The target is an S1 motif domain-containing protein from Nocardiopsaceae.

Target sequence: MAHPDSAGIALIPGQTVRAEVIDHQPWGIFVRIVDPEGVIASVDASAMDSPSGSFIALPEERPSVGTEVTAVVQEVRRWTPPGHVRLSLRAKDLEEFRWRCDLCMTPTTLSLGGDGVAMDVKSAEAPGSHTIVAHRACLLDVLHPESLERARVTAVGYSHRSRTH

Starting minibinder sequence: EEIIISEEIVEIPLDENTTMYIAYETIERNGEINHFIYRSWTVDEDGDTQEFHSDLYLTDENFEQLLDIYSN

Computed backbone of the complex, before any changes:
């Protein structure tokens, strides 16, 4: 039971979650997220710390099945085929999660207090949604000022907005 | 200065019901060979896929080690 439908899952990149390890794979592990309940996610071996200093967590270095871990949401995919939730267990990512901005291609910070924004984009032409990650500043640069007021652009943390005519 | 030499997909049988695929570019820079994994996934007997490792840039040595770990 590796691929539950994740459409409508209210998880966003940069969010911290608790999860239980349920399965090991050569490439990583599967976990079950505690809240929201029942969501199955994966953690790549490259998204785990390696005590031996390897470039990926070696099979023996991975958390055992049944272990509860704290993770940060790395990516949520909600399109066809069935969606995927990917997490990171790396200490650096738990401290500060950064992801590539889709507008300028340089990293933005999605964890608490950061300048990153994650948006779900839906099209009338296809089912599902697509997450776009951007710096708040990059998004503000391309949106019409009147649309910014109506769009209620939100980032992790808080923001201030002023309007000038 | 970086030159994409090739783009390939490696197929790794995990068991009789599941096959792993790793799609990567081989890149040369200043005489060094590196590999950029841009998509990795498995397909099970029902045709369901699981995506893992994307945007992973590896030295030639680490790429060979990764393939060895996943093949055994």

All structures and binding changes here are computed predictions, not measurements.

## Variant 1

Does mutating the binder's leucine 14 to valine, leucine 56 to asparagine and asparagine 62 to leucine affect binding at all?

Prediction: Not really, and the starting design remains the current lead.

The binder docks differently. Val14 keeps the contact with target Pro26, but Asn56 leaves target Ser46, and Leu62 trades target Phe55 for Arg90 and Lys92. Gains and losses may cancel.

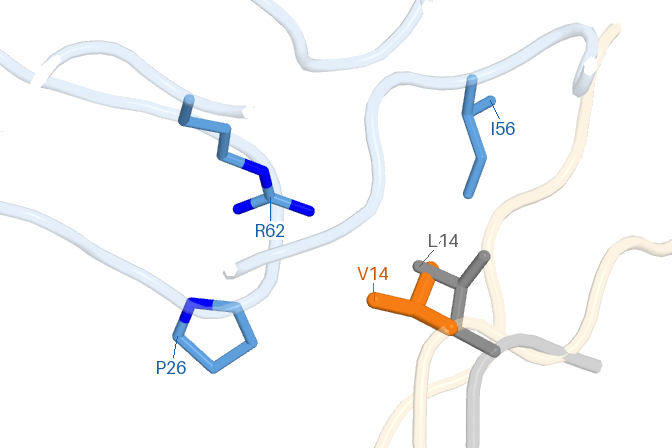
Leucine 14 to valine near target Pro26, Ile56 and Arg62, with the old side chain gray, the new one orange and target residues blue. Throughout, dashed lines are the polar contacts of just the one model drawn; the text follows the consensus of the predictions, so the two can differ.

## Variant 2

What do leucine 14 to glutamine, phenylalanine 36 to aspartate and histidine 53 to glutamate mean for target engagement?

Prediction: Probably stronger engagement. This becomes the current lead.

The contacts do not explain the gain. Gln14 only grazes target Pro26, and position 36 still has no stable partner. In the binder's loop, Glu53 keeps histidine's backbone hydrogen bond to target Asp44, but brings a like charge close and loses the bond to target Ser46.

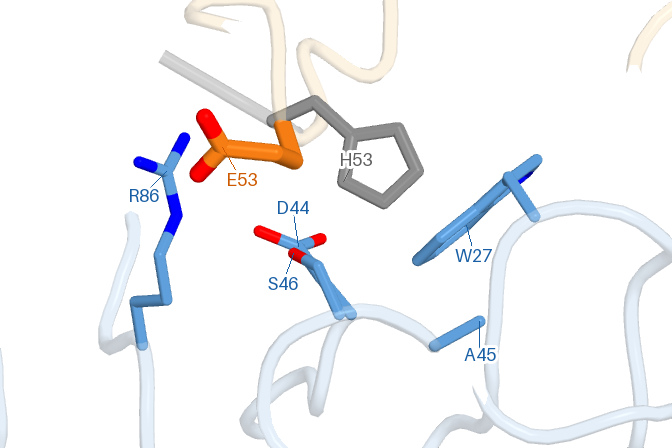
Histidine 53 to glutamate, with target Asp44, Ser46 and Arg86.

## Variant 3

Is combining phenylalanine 52 to aspartate, glutamate 53 to tyrosine and leucine 58 to methionine deleterious to binding?

Prediction: Yes, severely.

No reliable complex emerges. In the current lead, Phe52 rests against target Trp27 and Leu58 against target Phe55. A charge at 52 plausibly suits that aromatic surface poorly, though any of the three mutations could contribute.

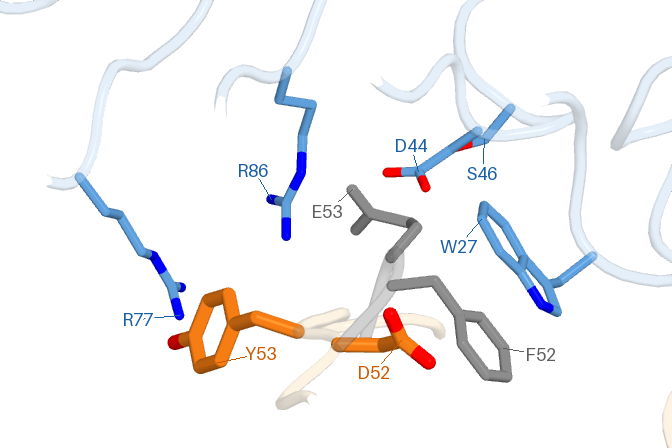
Glutamate 53 to tyrosine and phenylalanine 52 to aspartate, overlaid on the earlier pose near target Trp27 and Asp44.

## Variant 4

Do glutamate 51 to glycine, leucine 58 to valine and tyrosine 70 to aspartate strengthen binding?

Prediction: No, binding gets much weaker.

The binder cannot be placed with confidence. Its helix loses the Tyr70 ring that lies against target Pro26 and Trp27, valine may fall short of target Phe55, and glycine may loosen the binder's fourth strand.

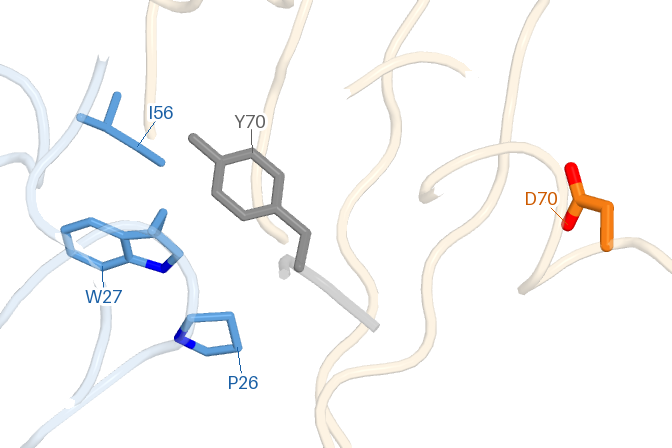
Tyrosine 70 to aspartate, overlaid on the earlier pose near target Pro26, Trp27 and Ile56.

## Variant 5

Do glutamine 14 to methionine, glutamine 50 to aspartate and glutamate 53 to glutamine do anything to binding?

Prediction: Yes, they weaken it.

Met14 meets target Pro26, and Gln53 retains the backbone bond to target Asp44. Asp50 forms a salt bridge with target Arg77, but gives up packing against target Trp27 and Phe30 and a hydrogen bond to His84. That exchange may be unfavorable.

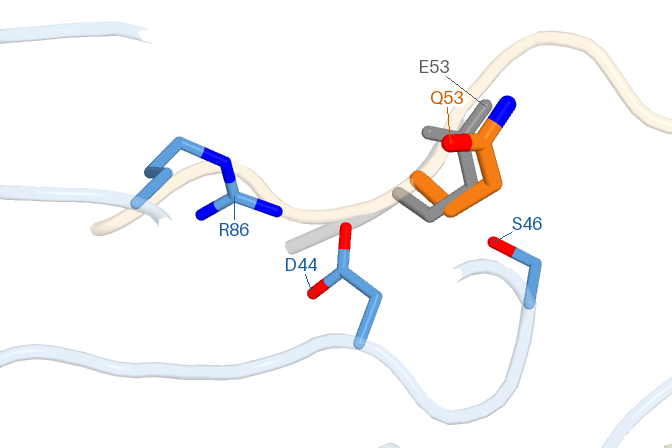
Glutamate 53 to glutamine, with target Asp44, Ser46 and Arg86.

## Variant 6

How does engagement respond to glutamate 53 to serine and leucine 58 to lysine?

Prediction: Probably far weaker engagement.

No dependable binding arrangement appears. Serine offers less reach around target Asp44, and lysine puts a charge where leucine meets target Phe55. All three variants replacing binder Leu58 fare badly, though none changes it alone.

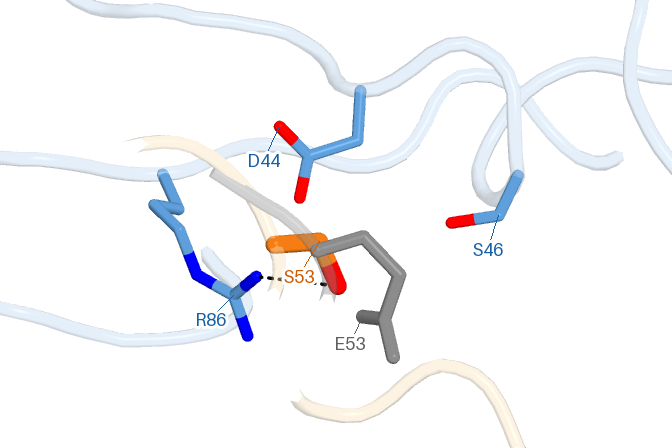
Glutamate 53 to serine, with target Asp44, Ser46 and Arg86.

## Variant 7

Are glutamine 50 to leucine and phenylalanine 52 to leucine deleterious to binding?

Prediction: No, they are advantageous, and both join the current lead.

Leu50 nestles against target Trp27, Phe30 and His84, a ring-rich patch suited to a nonpolar side chain. Leu52 keeps target Trp27 and adds Asp44. Nearby, binder Glu51 gains a backbone hydrogen bond to target Arg86, while binder Glu53 gains a hydrogen bond to target Gln74 and a salt bridge with Arg90. The leucines may let this whole segment settle better.

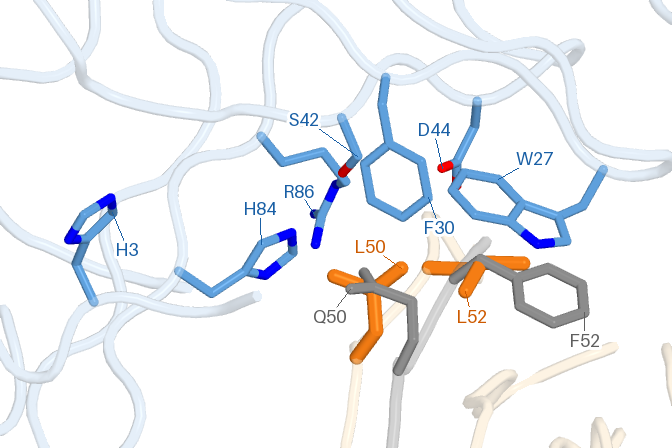
Glutamine 50 to leucine and phenylalanine 52 to leucine, with target Trp27, Phe30, Asp44 and His84.

## Variant 8

Do glutamine 14 to leucine, leucine 52 to phenylalanine and asparagine 62 to lysine strengthen binding?

Prediction: No, binding drops sharply.

The docking becomes uncertain. Two mutations restore starting residues, but Phe52 may fit less well beside target Trp27 now that binder Leu50 is present. Lys62 also adds charge where asparagine touches target Phe55.

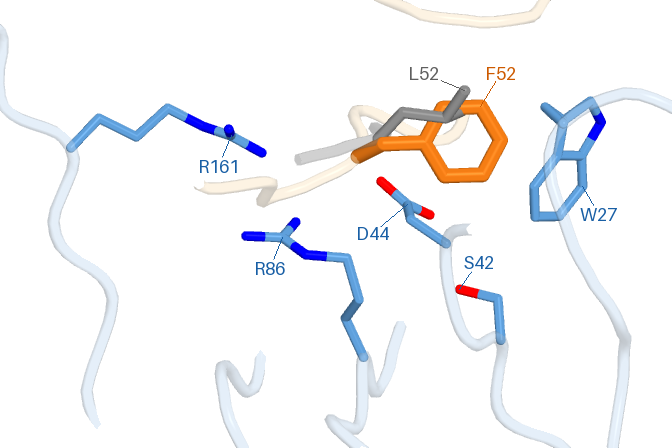
Leucine 52 to phenylalanine, overlaid on the earlier pose near target Trp27 and Asp44.

## Variant 9

Do methionine 20 to phenylalanine and glutamate 51 to aspartate change binding at all?

Prediction: Yes, they weaken it greatly.

Phe20 still contacts target Trp27, and Asp51 keeps the backbone bond to target Arg86. Binder Glu53 loses a hydrogen bond that the current lead makes to target Ser46, but this hardly explains so large a drop.

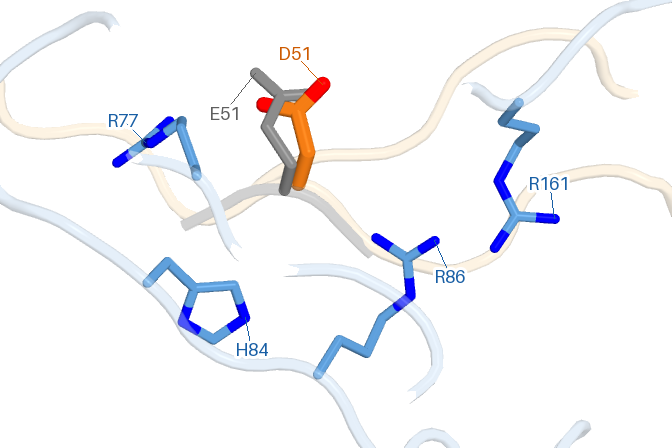
Glutamate 51 to aspartate, with target Arg77, His84 and Arg86.

## Variant 10

What follows for engagement from glutamate 25 to glutamine, aspartate 36 to phenylalanine and isoleucine 69 to valine?

Prediction: Probably no change, so the current lead stays.

Positions 25 and 36 lose their salt bridges with target Arg163, suggesting these are dispensable. Val69 still reaches target Ile56 and Pro59. Binder Gln65 and Leu66 leave target Phe55, while Gln65 gains a hydrogen bond to target Ser54.

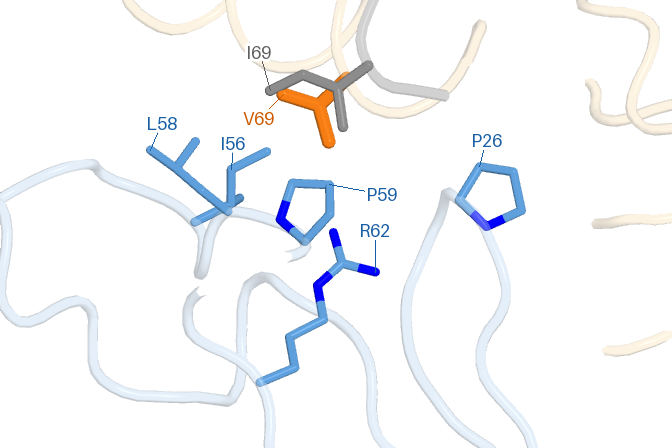
Isoleucine 69 to valine, with target Ile56 and Pro59.

## Variant 11

Are aspartate 36 to glutamate, aspartate 48 to asparagine and leucine 52 to tryptophan harmful to binding?

Prediction: Yes, very harmful.

Trp52 spreads across target residues 27 to 30, Ser42 and Val43, but the binder shifts, losing its backbone bonds to target Arg86 and Asp44. Positions 36 and 48 also release target Arg163 and Pro82. The bulky ring may gain contacts by displacing its neighbors.

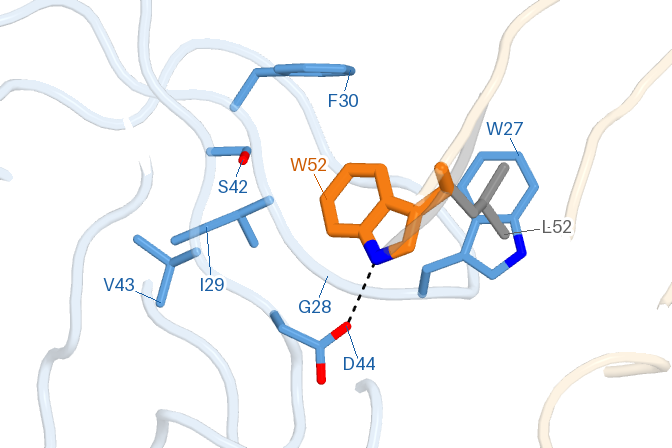
Leucine 52 to tryptophan, with the old binder overlaid on the new pose near target Trp27, Phe30 and Asp44.

## Variant 12

Do methionine 20 to leucine, aspartate 36 to phenylalanine and asparagine 72 to glutamine strengthen binding?

Prediction: Yes, they do. All three enter the current lead.

Leu20 eases away from target Trp27, and binder Thr42 now meets that ring. The restored Phe36 lies against target Arg163 without aspartate's salt bridge, while Gln72, like asparagine, only brushes target Pro26. Repacking around Trp27 may help, but no mutation is isolated.

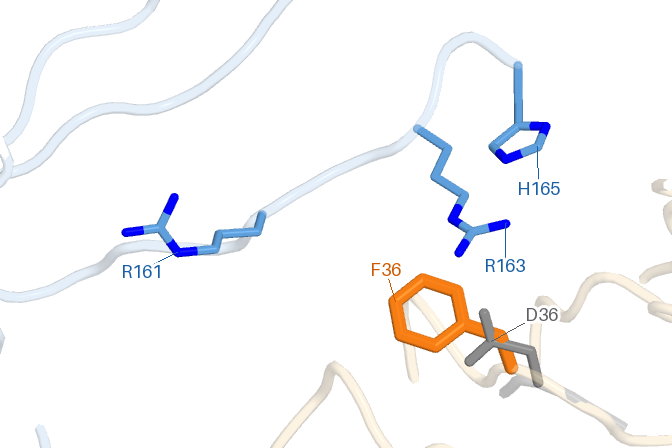
Aspartate 36 to phenylalanine, with target Arg161, Arg163 and His165.

## Variant 13

Do leucine 20 to phenylalanine, glutamate 25 to isoleucine and leucine 50 to isoleucine make any difference to binding?

Prediction: Yes, they weaken it substantially.

Phe20 presses on target Trp27, while Ile50 leaves that ring and contacts target Phe30 and His84. Ile25 cannot keep the salt bridge to target Arg163. The binder shifts, shedding hydrogen bonds to target Gln74, Arg77 and Arg86. Both Phe20 variants fare poorly, hinting at crowding.

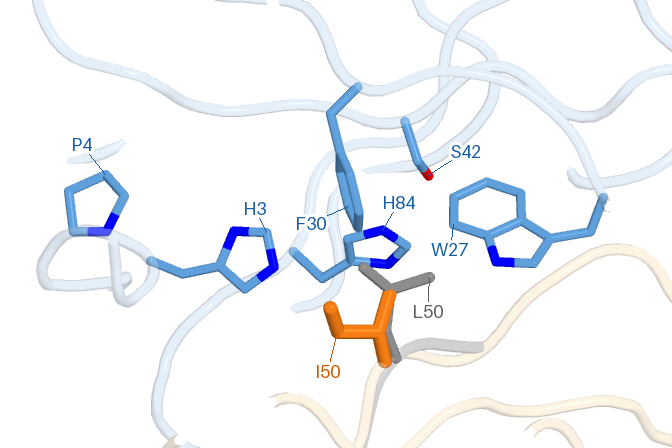
Leucine 50 to isoleucine, with target Trp27, Phe30 and His84.

## Variant 14

What is the consequence of leucine 50 to lysine and glutamate 51 to arginine for engagement?

Prediction: Probably much weaker engagement.

No convincing complex forms. Lysine replaces the nonpolar partner of target Trp27 and Phe30, and both mutations bring positive charge toward target Arg77 and Arg86, which may repel it.

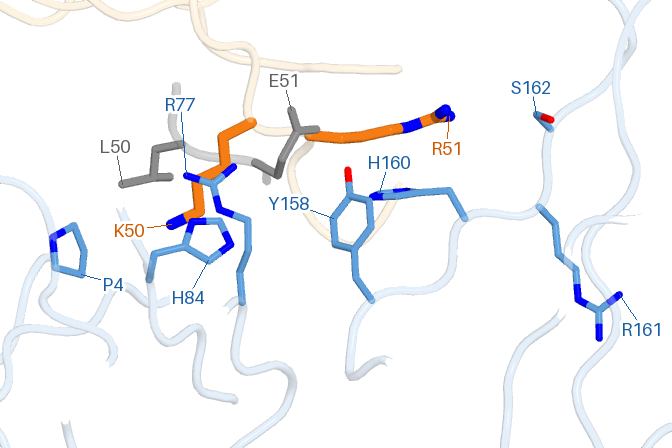
Glutamate 51 to arginine and leucine 50 to lysine, overlaid on the earlier pose near target Arg77 and His84.

## Variant 15

Are phenylalanine 36 to proline and leucine 52 to isoleucine deleterious to binding?

Prediction: Yes, strongly so.

The binder's placement is unresolved. Proline removes the ring touching target Arg163 and may disrupt the binder's third strand. Isoleucine branches closer to the backbone than leucine and may fit poorly against target Trp27 and Asp44.

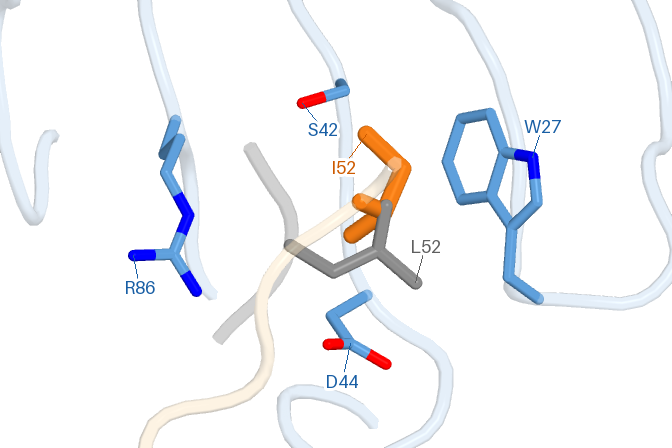
Leucine 52 to isoleucine, with target Trp27, Ser42 and Asp44.

## Variant 16

Do the binder mutations glutamate 7 to aspartate and aspartate 44 to glutamine strengthen binding?

Prediction: No, binding gets far weaker.

No trustworthy pose results, yet neither position steadily touches the target in the current lead. Contacts offer no explanation, though an effect on the binder's own strands is possible.

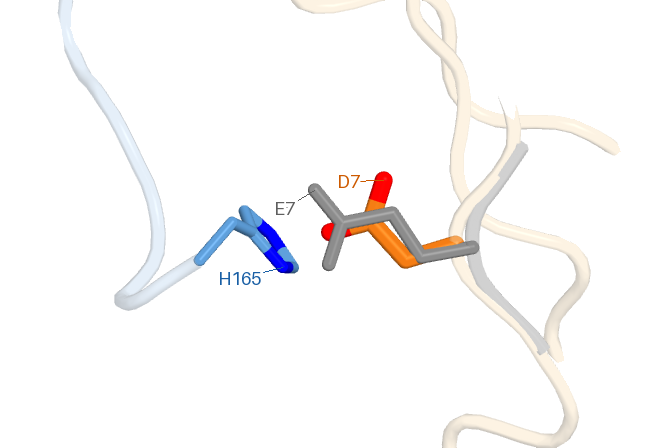
Glutamate 7 to aspartate, overlaid on the earlier pose with target His165.

## What the predictions favor

The best design overall is variant 12: EEIIISEEIVEIPQDENTTLYIAYETIERNGEINHFIYRSWTVDEDGDTLELESDLYLTDENFEQLLDIYSQ

It is predicted to bind far better than the start, and differs from it by Gln14, Leu20, Leu50, Leu52, Glu53 and Gln72.

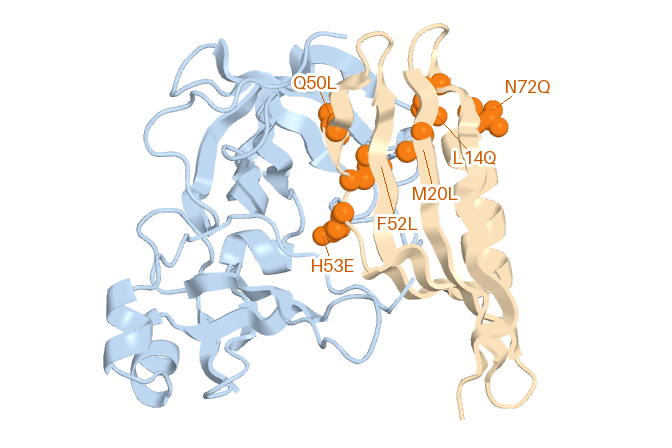
The final complex, with the target pale blue, the binder pale orange and side chains that differ from the start as orange spheres.

The predictions favor leucines at binder positions 50 and 52, covering target Trp27 and Phe30. Beside them, they favor glutamates at 51 and 53, which make backbone bonds to target Arg86 and Asp44, with Glu53 also reaching target Ser46, Gln74 and Arg90. Nonpolar Leu58 and Leu66 on the binder cover target Phe55, and its aromatic Tyr70 lies against target Pro26, Trp27 and Ile56. Salt bridges from positions 25 and 36 to target Arg163 appear optional.

Because mutations come in groups, the cautions are inferences. The predictions argue against charge at binder positions 50, 52, 58 and 70, positive charge at 51 and 62, large rings at 20 and 52, and isoleucine at 50 or 52. This target seems to prefer moderately sized nonpolar side chains around its Trp27 that leave the neighboring backbone bonds intact.